Designing a minibinder against DinB

The target was the damage-inducible protein DinB from Solitalea, possibly a single domain of it.

Target sequence: MDILHHQYDLVKDSRQVVLHYCSAMTDEHFNVPVNNFGRGSIKTTLLHVCNTYLYWLSQFALNKEETFYQPDDINSVVDLTACFLKADEVVVEFLNAFKDPEEIITGYVSLYETNYDFGVLKLFTHVITHEFHHKGQVMSMGRILGYTPPDADILRF

Starting binder sequence: QTFLSFLNDDDKRLYLDFLDYLVDHWAVINDEETMMEFLDEFAEEYGLSDEQVDIFRELISNPDFYDELQEKDNMQ

This is the structural model for those sequences.
């Protein structure tokens, strides 16, 4: 499981570039909806990423009762940073609890009132690639609002 | 218990489609009035009957609706 912990460290390193980029924006631009991205604003898109980590890794996989972040909980990038620190704790707990990446986890999905089976590696891969999908959207939204995006790839020069 | 368990099969499918629609249009969810505007747009696009619209209006007015919407968003 050390390799997945190291892979997540690379994800976090990229995320810091995104959060720093967002920290330079005005409060108005951080909160304003940008059309055609489907998650509203930069704030709500990043919040959604945090909640997806909590949902799949904590509530589904670790069978915990979670409380999810709401837009009104977030006043600045500092508050989002705190949300991602919580997500980091969840990822570490998940990877420590499930040492075999081929293990199948059965979890309950309340919306559908049924159980689903997903592999450990599949769940982990889902949440980290989902973050990168939304990272691309955030960088596009920032450019539309007039902020030149930095290089936020895993490999940076 | 979710709202899904109280709907007939056709309305279950439309309800899940409505949740997907809201997630895809999650620009700002500020209040019930905004949700009602999205319901009107969805109903026109998907051809909901007046009875189906009335059912979904009652669902939106229930606080539990927002918990189900949040779960749908968290899954995607």
């Amino acid at each position: 499981m050390d390799i997945l912990h190291h892979q997540y460290d690379l994800v976090k390193d990229s995320r810091q570039v995104v959060l720093h980029y967002c920290s330079a924006m005005t409060d108005e631009h951080f909160n304003v909806p940008v059309n055609n991205f489907g998650r509203g604003s930069i704030k709500t898109t990043l919040l959604h990423v945090c909640n997806t980590y909590l949902y799949w890794l904590s509530q589904f996989a670790l069978n915990k009762e979670e409380t999810f972040y709401q837009p009104d909980d977030i006043n600045s990038v500092v508050d989002l940073t705190a949300c991602f620190l919580k997500a980091d704790e969840v990822v570490v707990e998940f990877l420590n609890a499930f040492k075999d990446p081929e293990e199948i986890i059965t979890g309950y999905v309340s919306l559908y009132e049924t159980n689903y089976d997903f592999g450990v590696l599949k769940l982990f891969t889902h949440v980290i690639t989902h973050e990168f999908h939304h990272k691309g959207q955030v960088m596009s939204m920032g450019r539309i609002l007039g902020y030149t995006p930095p290089d936020a790839d895993i490999l940076r020069f | 218990q979710t709202f899904l368990s109280f709907l007939n099969d056709d309305d279950k499918r439309l309800y899940l489609d409505f949740l997907d629609y809201l997630v895809d249009h999650w620009a700002v969810i500020n209040d019930e009035e905004t949700m009602m505007e999205f319901l009107d747009e969805f109903a026109e696009e998907y051809g909901l009957s007046d009875e189906q619209v009335d059912i979904f209006r009652e669902l939106i007015s229930n606080p539990d609706f927002y918990d189900e919407l949040q779960e749908k968003d968290n899954m995607q």

Every structure and outcome here reflects a computer prediction of the interface, not a laboratory measurement.

The first step made the binder replacements Q1R, W26D and A27T, and the result was level with the starting design by the score. W26, in helix 1, had packed against target R39, whereas the small, charged aspartate only brushed that target loop. Position 1 still grazed target E113, and position 27 had no lasting contact. The large ring seemed dispensable at this stage, but the starting design remained the running best.

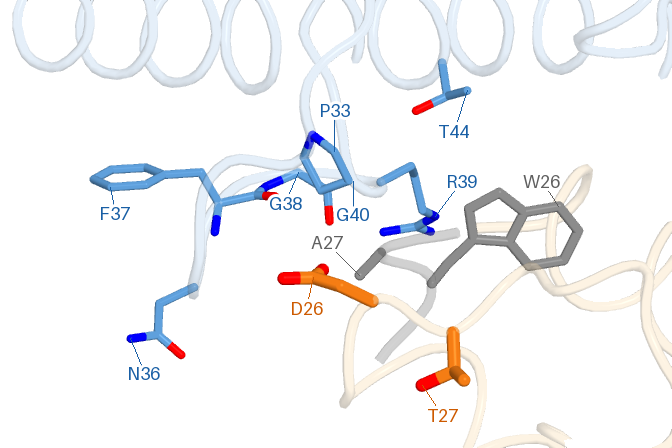
W26D and A27T near target R39, G40 and T44, with old side chains gray, new ones orange and target residues blue. Each close-up shows one of several predicted models, with close polar atoms joined by dashes; the description keeps to bonds found in a majority of the models.

Next came E71K and M75Y in helix 4, a pair that was inferior by the score and was dropped. E71 had hydrogen-bonded to target Y55 and to the backbone of target S110 and L111. Lysine lost those bonds and made one to the S110 side chain. Tyrosine kept the packing of M75 on target Y55, W56, V109 and Y112, and added L111. A carboxylate can accept hydrogen bonds from backbone amides and a lysine ammonium group cannot, so E71K was the likelier cause.

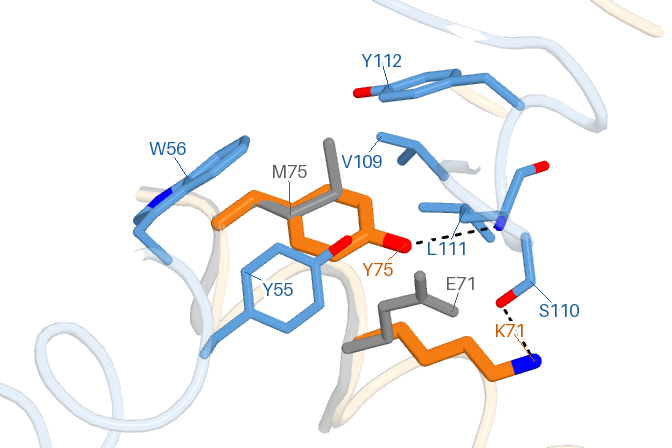
M75Y and E71K among target Y55, W56, S110, L111 and Y112.

With D10E and N74R, the score was essentially unchanged, and neither was kept. Position 10, in helix 1, stayed off the target. In helix 4, arginine reproduced what N74 had done, packing on target Y55 and F68 and bonding to target T52 through its own backbone, an interaction that needs no particular side chain.

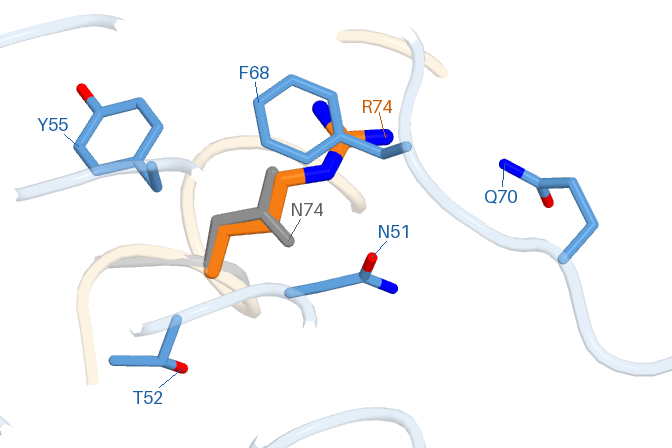
N74R beside target T52, Y55 and F68.

The following step combined T2S with N74R and again tied with the running best, which stayed in place. In the binder's N-terminal loop, T2 had packed on target L111 and E113 and hydrogen-bonded to E113. Serine, a methyl group smaller, only skimmed E113. R74 now also reached target N51, so a small gain may have offset a small loss.

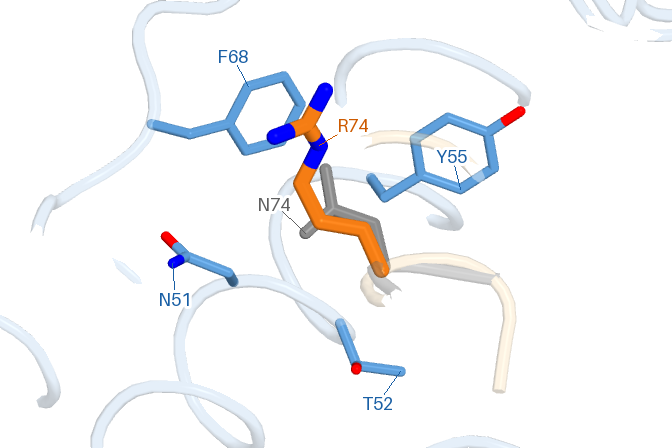
N74R with target N51, T52, Y55 and F68.

L4Y with D64K was superior by the score and became the running best. L4, in the N-terminal loop, had rested on target Y112, and the broader tyrosine ring covered target L111 as well. Nearby, binder T2 lost a hydrogen bond to target E113 and gained one to the L111 backbone. Position 64, in helix 4, had no stable contact either way. Fuller cover of the hydrophobic pair was a plausible explanation, although an indirect effect of K64 could not be excluded.

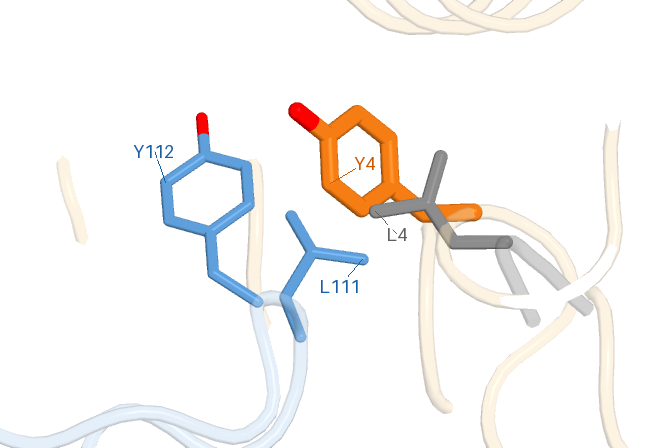
L4Y against target L111 and Y112.

E68K and Q76N followed, giving a design inferior by the score that was set aside. Lysine kept the helix 4 packing of E68 on target L111 and added hydrogen bonds to target S110. At the C-terminus, asparagine retained the backbone bond to target H130 but lost the one to target R39. Binder T2 also lost its hold on L111. The new bonds apparently did not make up for the losses at the two ends of the chain.

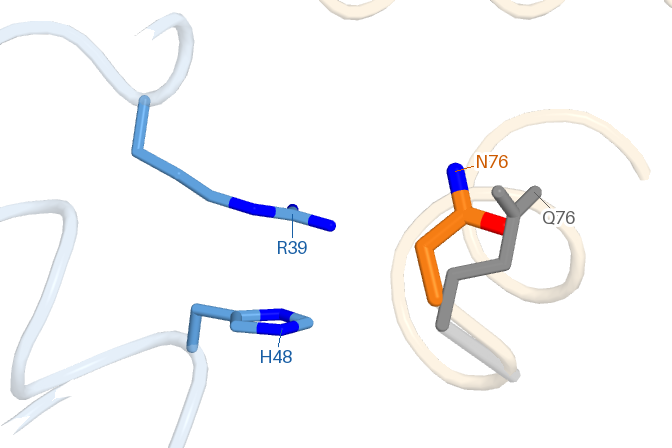
Q76N near target R39 and H48.

After E71I and K72G, the design was far inferior by the score and was discarded. The binder could no longer be placed with confidence, so no new contacts could be read. Isoleucine cannot make the side-chain hydrogen bonds of E71, and glycine both removes the side chain that lay on target L111 and tends to weaken a helix. Either could have unsettled helix 4.

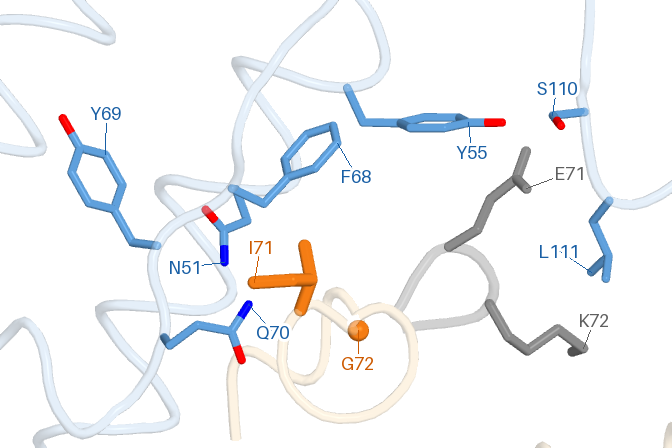
E71I and K72G laid onto the earlier design's pose, near target Y55, S110 and L111.

The helix 1 replacements L16Y and L19V were far inferior by the score and were not kept. L16 had packed on target Y112, and tyrosine reached target L111 too, while position 19 only grazed L111 before and after. However, binder Y4 lost its packing on Y112, and T2 its contacts with L111. The ring may have crowded the N-terminal loop, or valine, a poorer helix former than leucine, may have disturbed the fold.

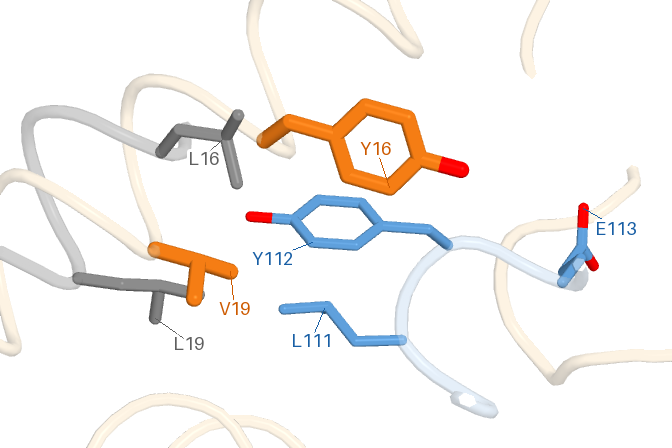
L16Y and L19V by target L111, Y112 and E113.

Together, W26I, N74R and Q76T left the score about where it was, and none was adopted. Isoleucine packed on target R39, which W26 only brushed in the running best. R74 again matched the contacts of asparagine. Threonine kept the backbone bonds to target R39 and H130 and added a hydroxyl bond to R39. The extra contacts brought no net benefit.

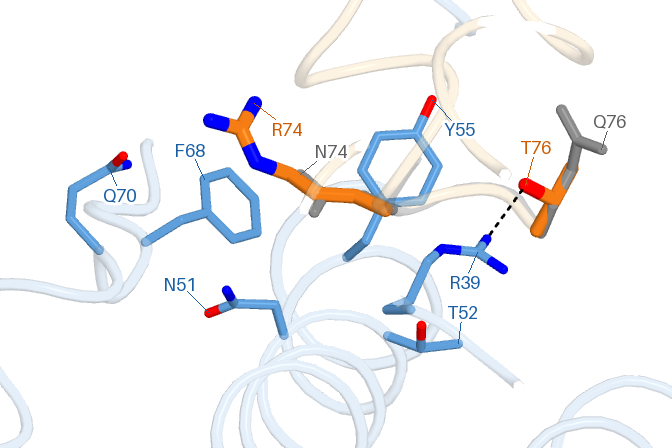
N74R and Q76T with target R39, T52, Y55 and F68.

The step with L19G and E68I proved far inferior by the score and was abandoned. Glycine lost the light touch of L19 on target L111, and isoleucine only skimmed L111 where E68 had packed on it. Binder T2 and Y4 again lost packing. Since L19 made so little contact, its role may have been to support helix 1, which would fit both the valine and glycine results, though neither was tested alone.

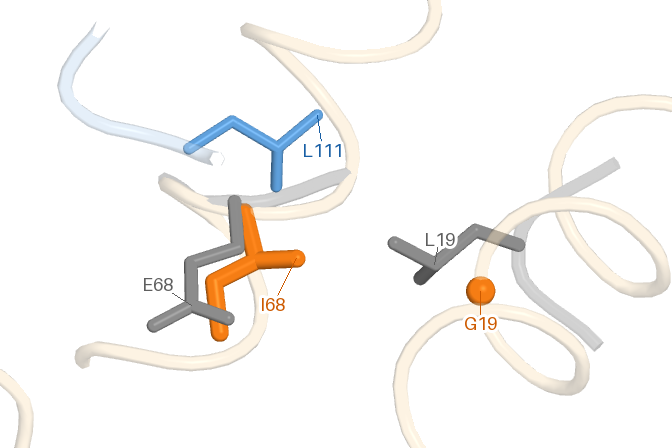
E68I and L19G around target L111.

V28L and K72Y gave a design superior by the score, and both were carried forward. V28, in helix 1, had no lasting contact, but the longer leucine reached target P33. Its neighbor A27 gained a backbone-to-backbone hydrogen bond with target R39. Tyrosine packed on target L111 as K72 had, and E71 added a bond to target S110. The new nonpolar foothold on the proline may have helped, but the two replacements were not separated.

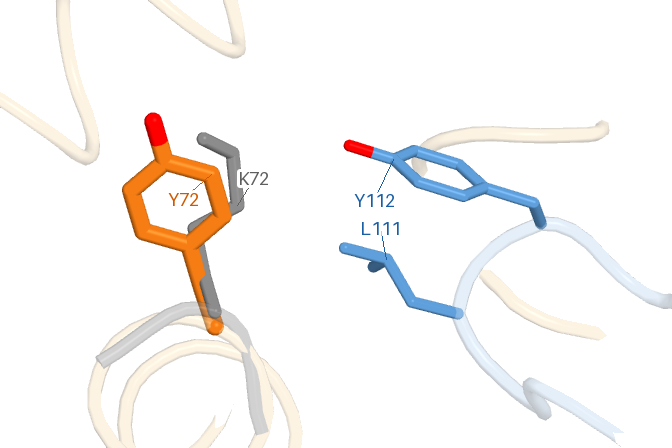
K72Y next to target L111 and Y112.

D24G, N74Y and Q76T were then introduced, and the outcome was superior by the score, making a new running best. Tyrosine kept the contacts of N74 while adding packing on target N51 and a hydrogen bond to target Q70. Its ring and hydroxyl suited a site that mixes aromatic and polar residues. T76 added a hydrogen bond to target R39, though it had already appeared in a neutral step. Position 24 only brushed the target's R39 loop before and after, but binder W26 gained a backbone bond there, perhaps because glycine let helix 1 settle closer. Binder Y72 lost its packing on target L111.

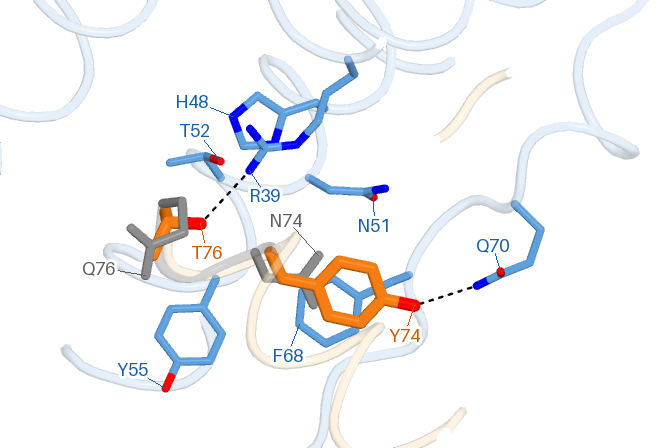
N74Y and Q76T among target R39, N51, Y55, F68 and Q70.

By the score, E68R with E71D was far inferior, and the pair was dropped. Arginine lost the packing of E68 on target L111. Aspartate kept a hydrogen bond to target S110 but lost those to target Y55 and the S110 and L111 backbone. It has the charge of glutamate and is one carbon shorter, which suggested that reach mattered at position 71, although R68 may have shared the blame.

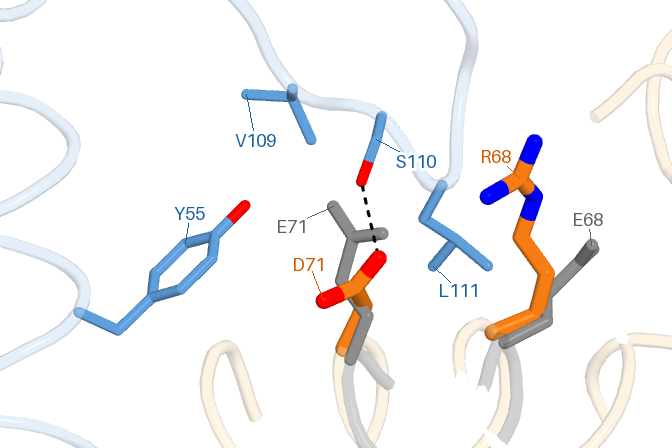
E71D and E68R near target Y55, S110 and L111.

Q1R and S5A, both in the N-terminal loop, made no real difference to the score and were not retained. Arginine added a salt bridge to target E113, while alanine gave up the hydrogen bond of S5 to the same residue. Both still packed on it. One polar interaction may simply have stood in for another.

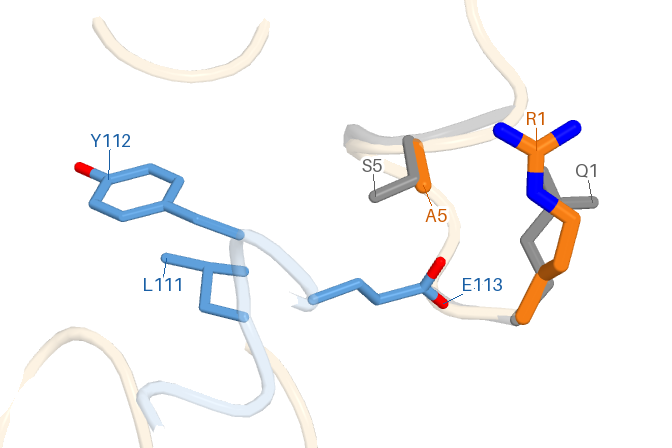
S5A and Q1R beside target L111, Y112 and E113.

The combination of L16W and W26Q was far inferior by the score and was discarded. Like tyrosine earlier, W16 added contact with target L111 to that with Y112, and may have been too bulky. Glutamine lost the packing of W26 on target R39 and T44 and its backbone bond to R39, and binder A27 lost its own bond there. Position 26 had earlier tolerated aspartate and isoleucine, so either W16 was mainly responsible or W26 had come to matter more once it lay snugly against the target.

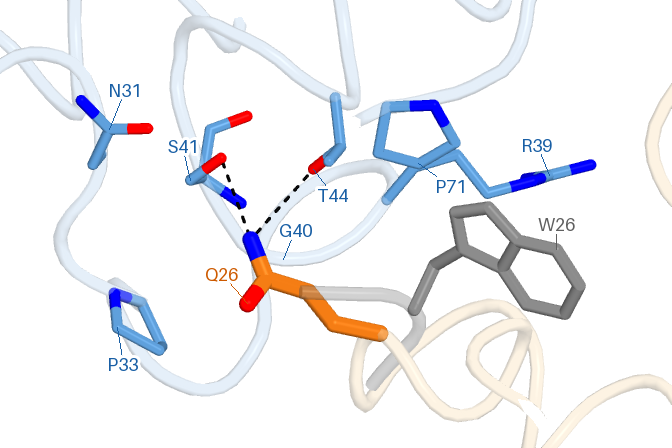
W26Q near target R39, G40, S41 and T44.

Y4F with D73S came out inferior by the score, leaving the running best unchanged. Phenylalanine packed on target Y112 just as Y4 had. In helix 4, serine kept the backbone bonds to target R39 and H48 and hydrogen-bonded to R39, but lost the salt bridge with R39 and the side-chain bond to H48. Removing a negative charge beside an arginine was the more likely cause.

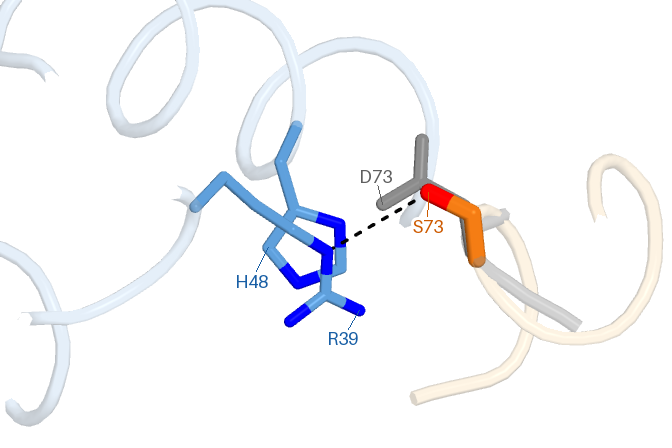
D73S between target R39 and H48.

The overall best design carried L4Y, D24G, V28L, D64K, K72Y, N74Y and Q76T. It was far superior to the start by the score, and its interface was predicted with confidence.

Final binder sequence: QTFYSFLNDDDKRLYLDFLDYLVGHWALINDEETMMEFLDEFAEEYGLSDEQVDIFRELISNPKFYDELQEYDYMT

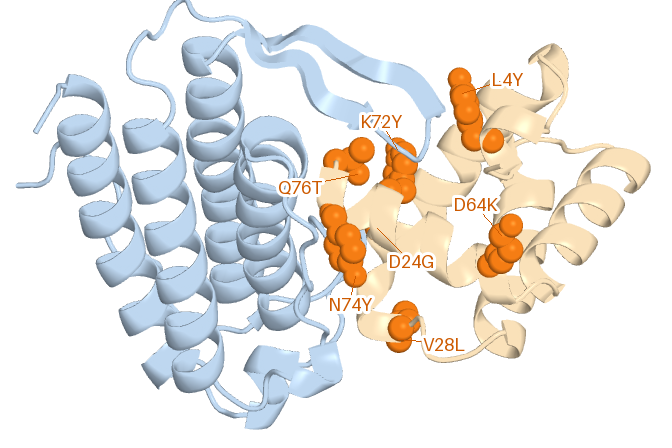
The final complex, with the target pale blue, the binder pale orange and side chains that differ from the start as orange spheres.

The predictions favor a binder that holds DinB mainly through helix 4 and the C-terminus, though individual roles are inferred because replacements always came in groups. They favor glutamate at 71 to reach target Y55 and the S110 and L111 backbone, and aspartate at 73 for target R39 and H48. Tyrosine at 74 suits target Y55, F68 and Q70, the nonpolar M75 fits against target Y55, W56 and Y112, and T76 offers a hydroxyl to R39.

Around target L111 and Y112, the predictions favor T2, an aromatic ring at 4, leucines at 16 and 19, and glutamate at 68. Near the target's R39 loop they favor a close approach by G24, W26 and A27, with L28 on target P33. They argue against shortening or recharging E71, removing the charge at 73, placing large rings at 16, shrinking L19, or adding contacts that displace the binder's N-terminal loop.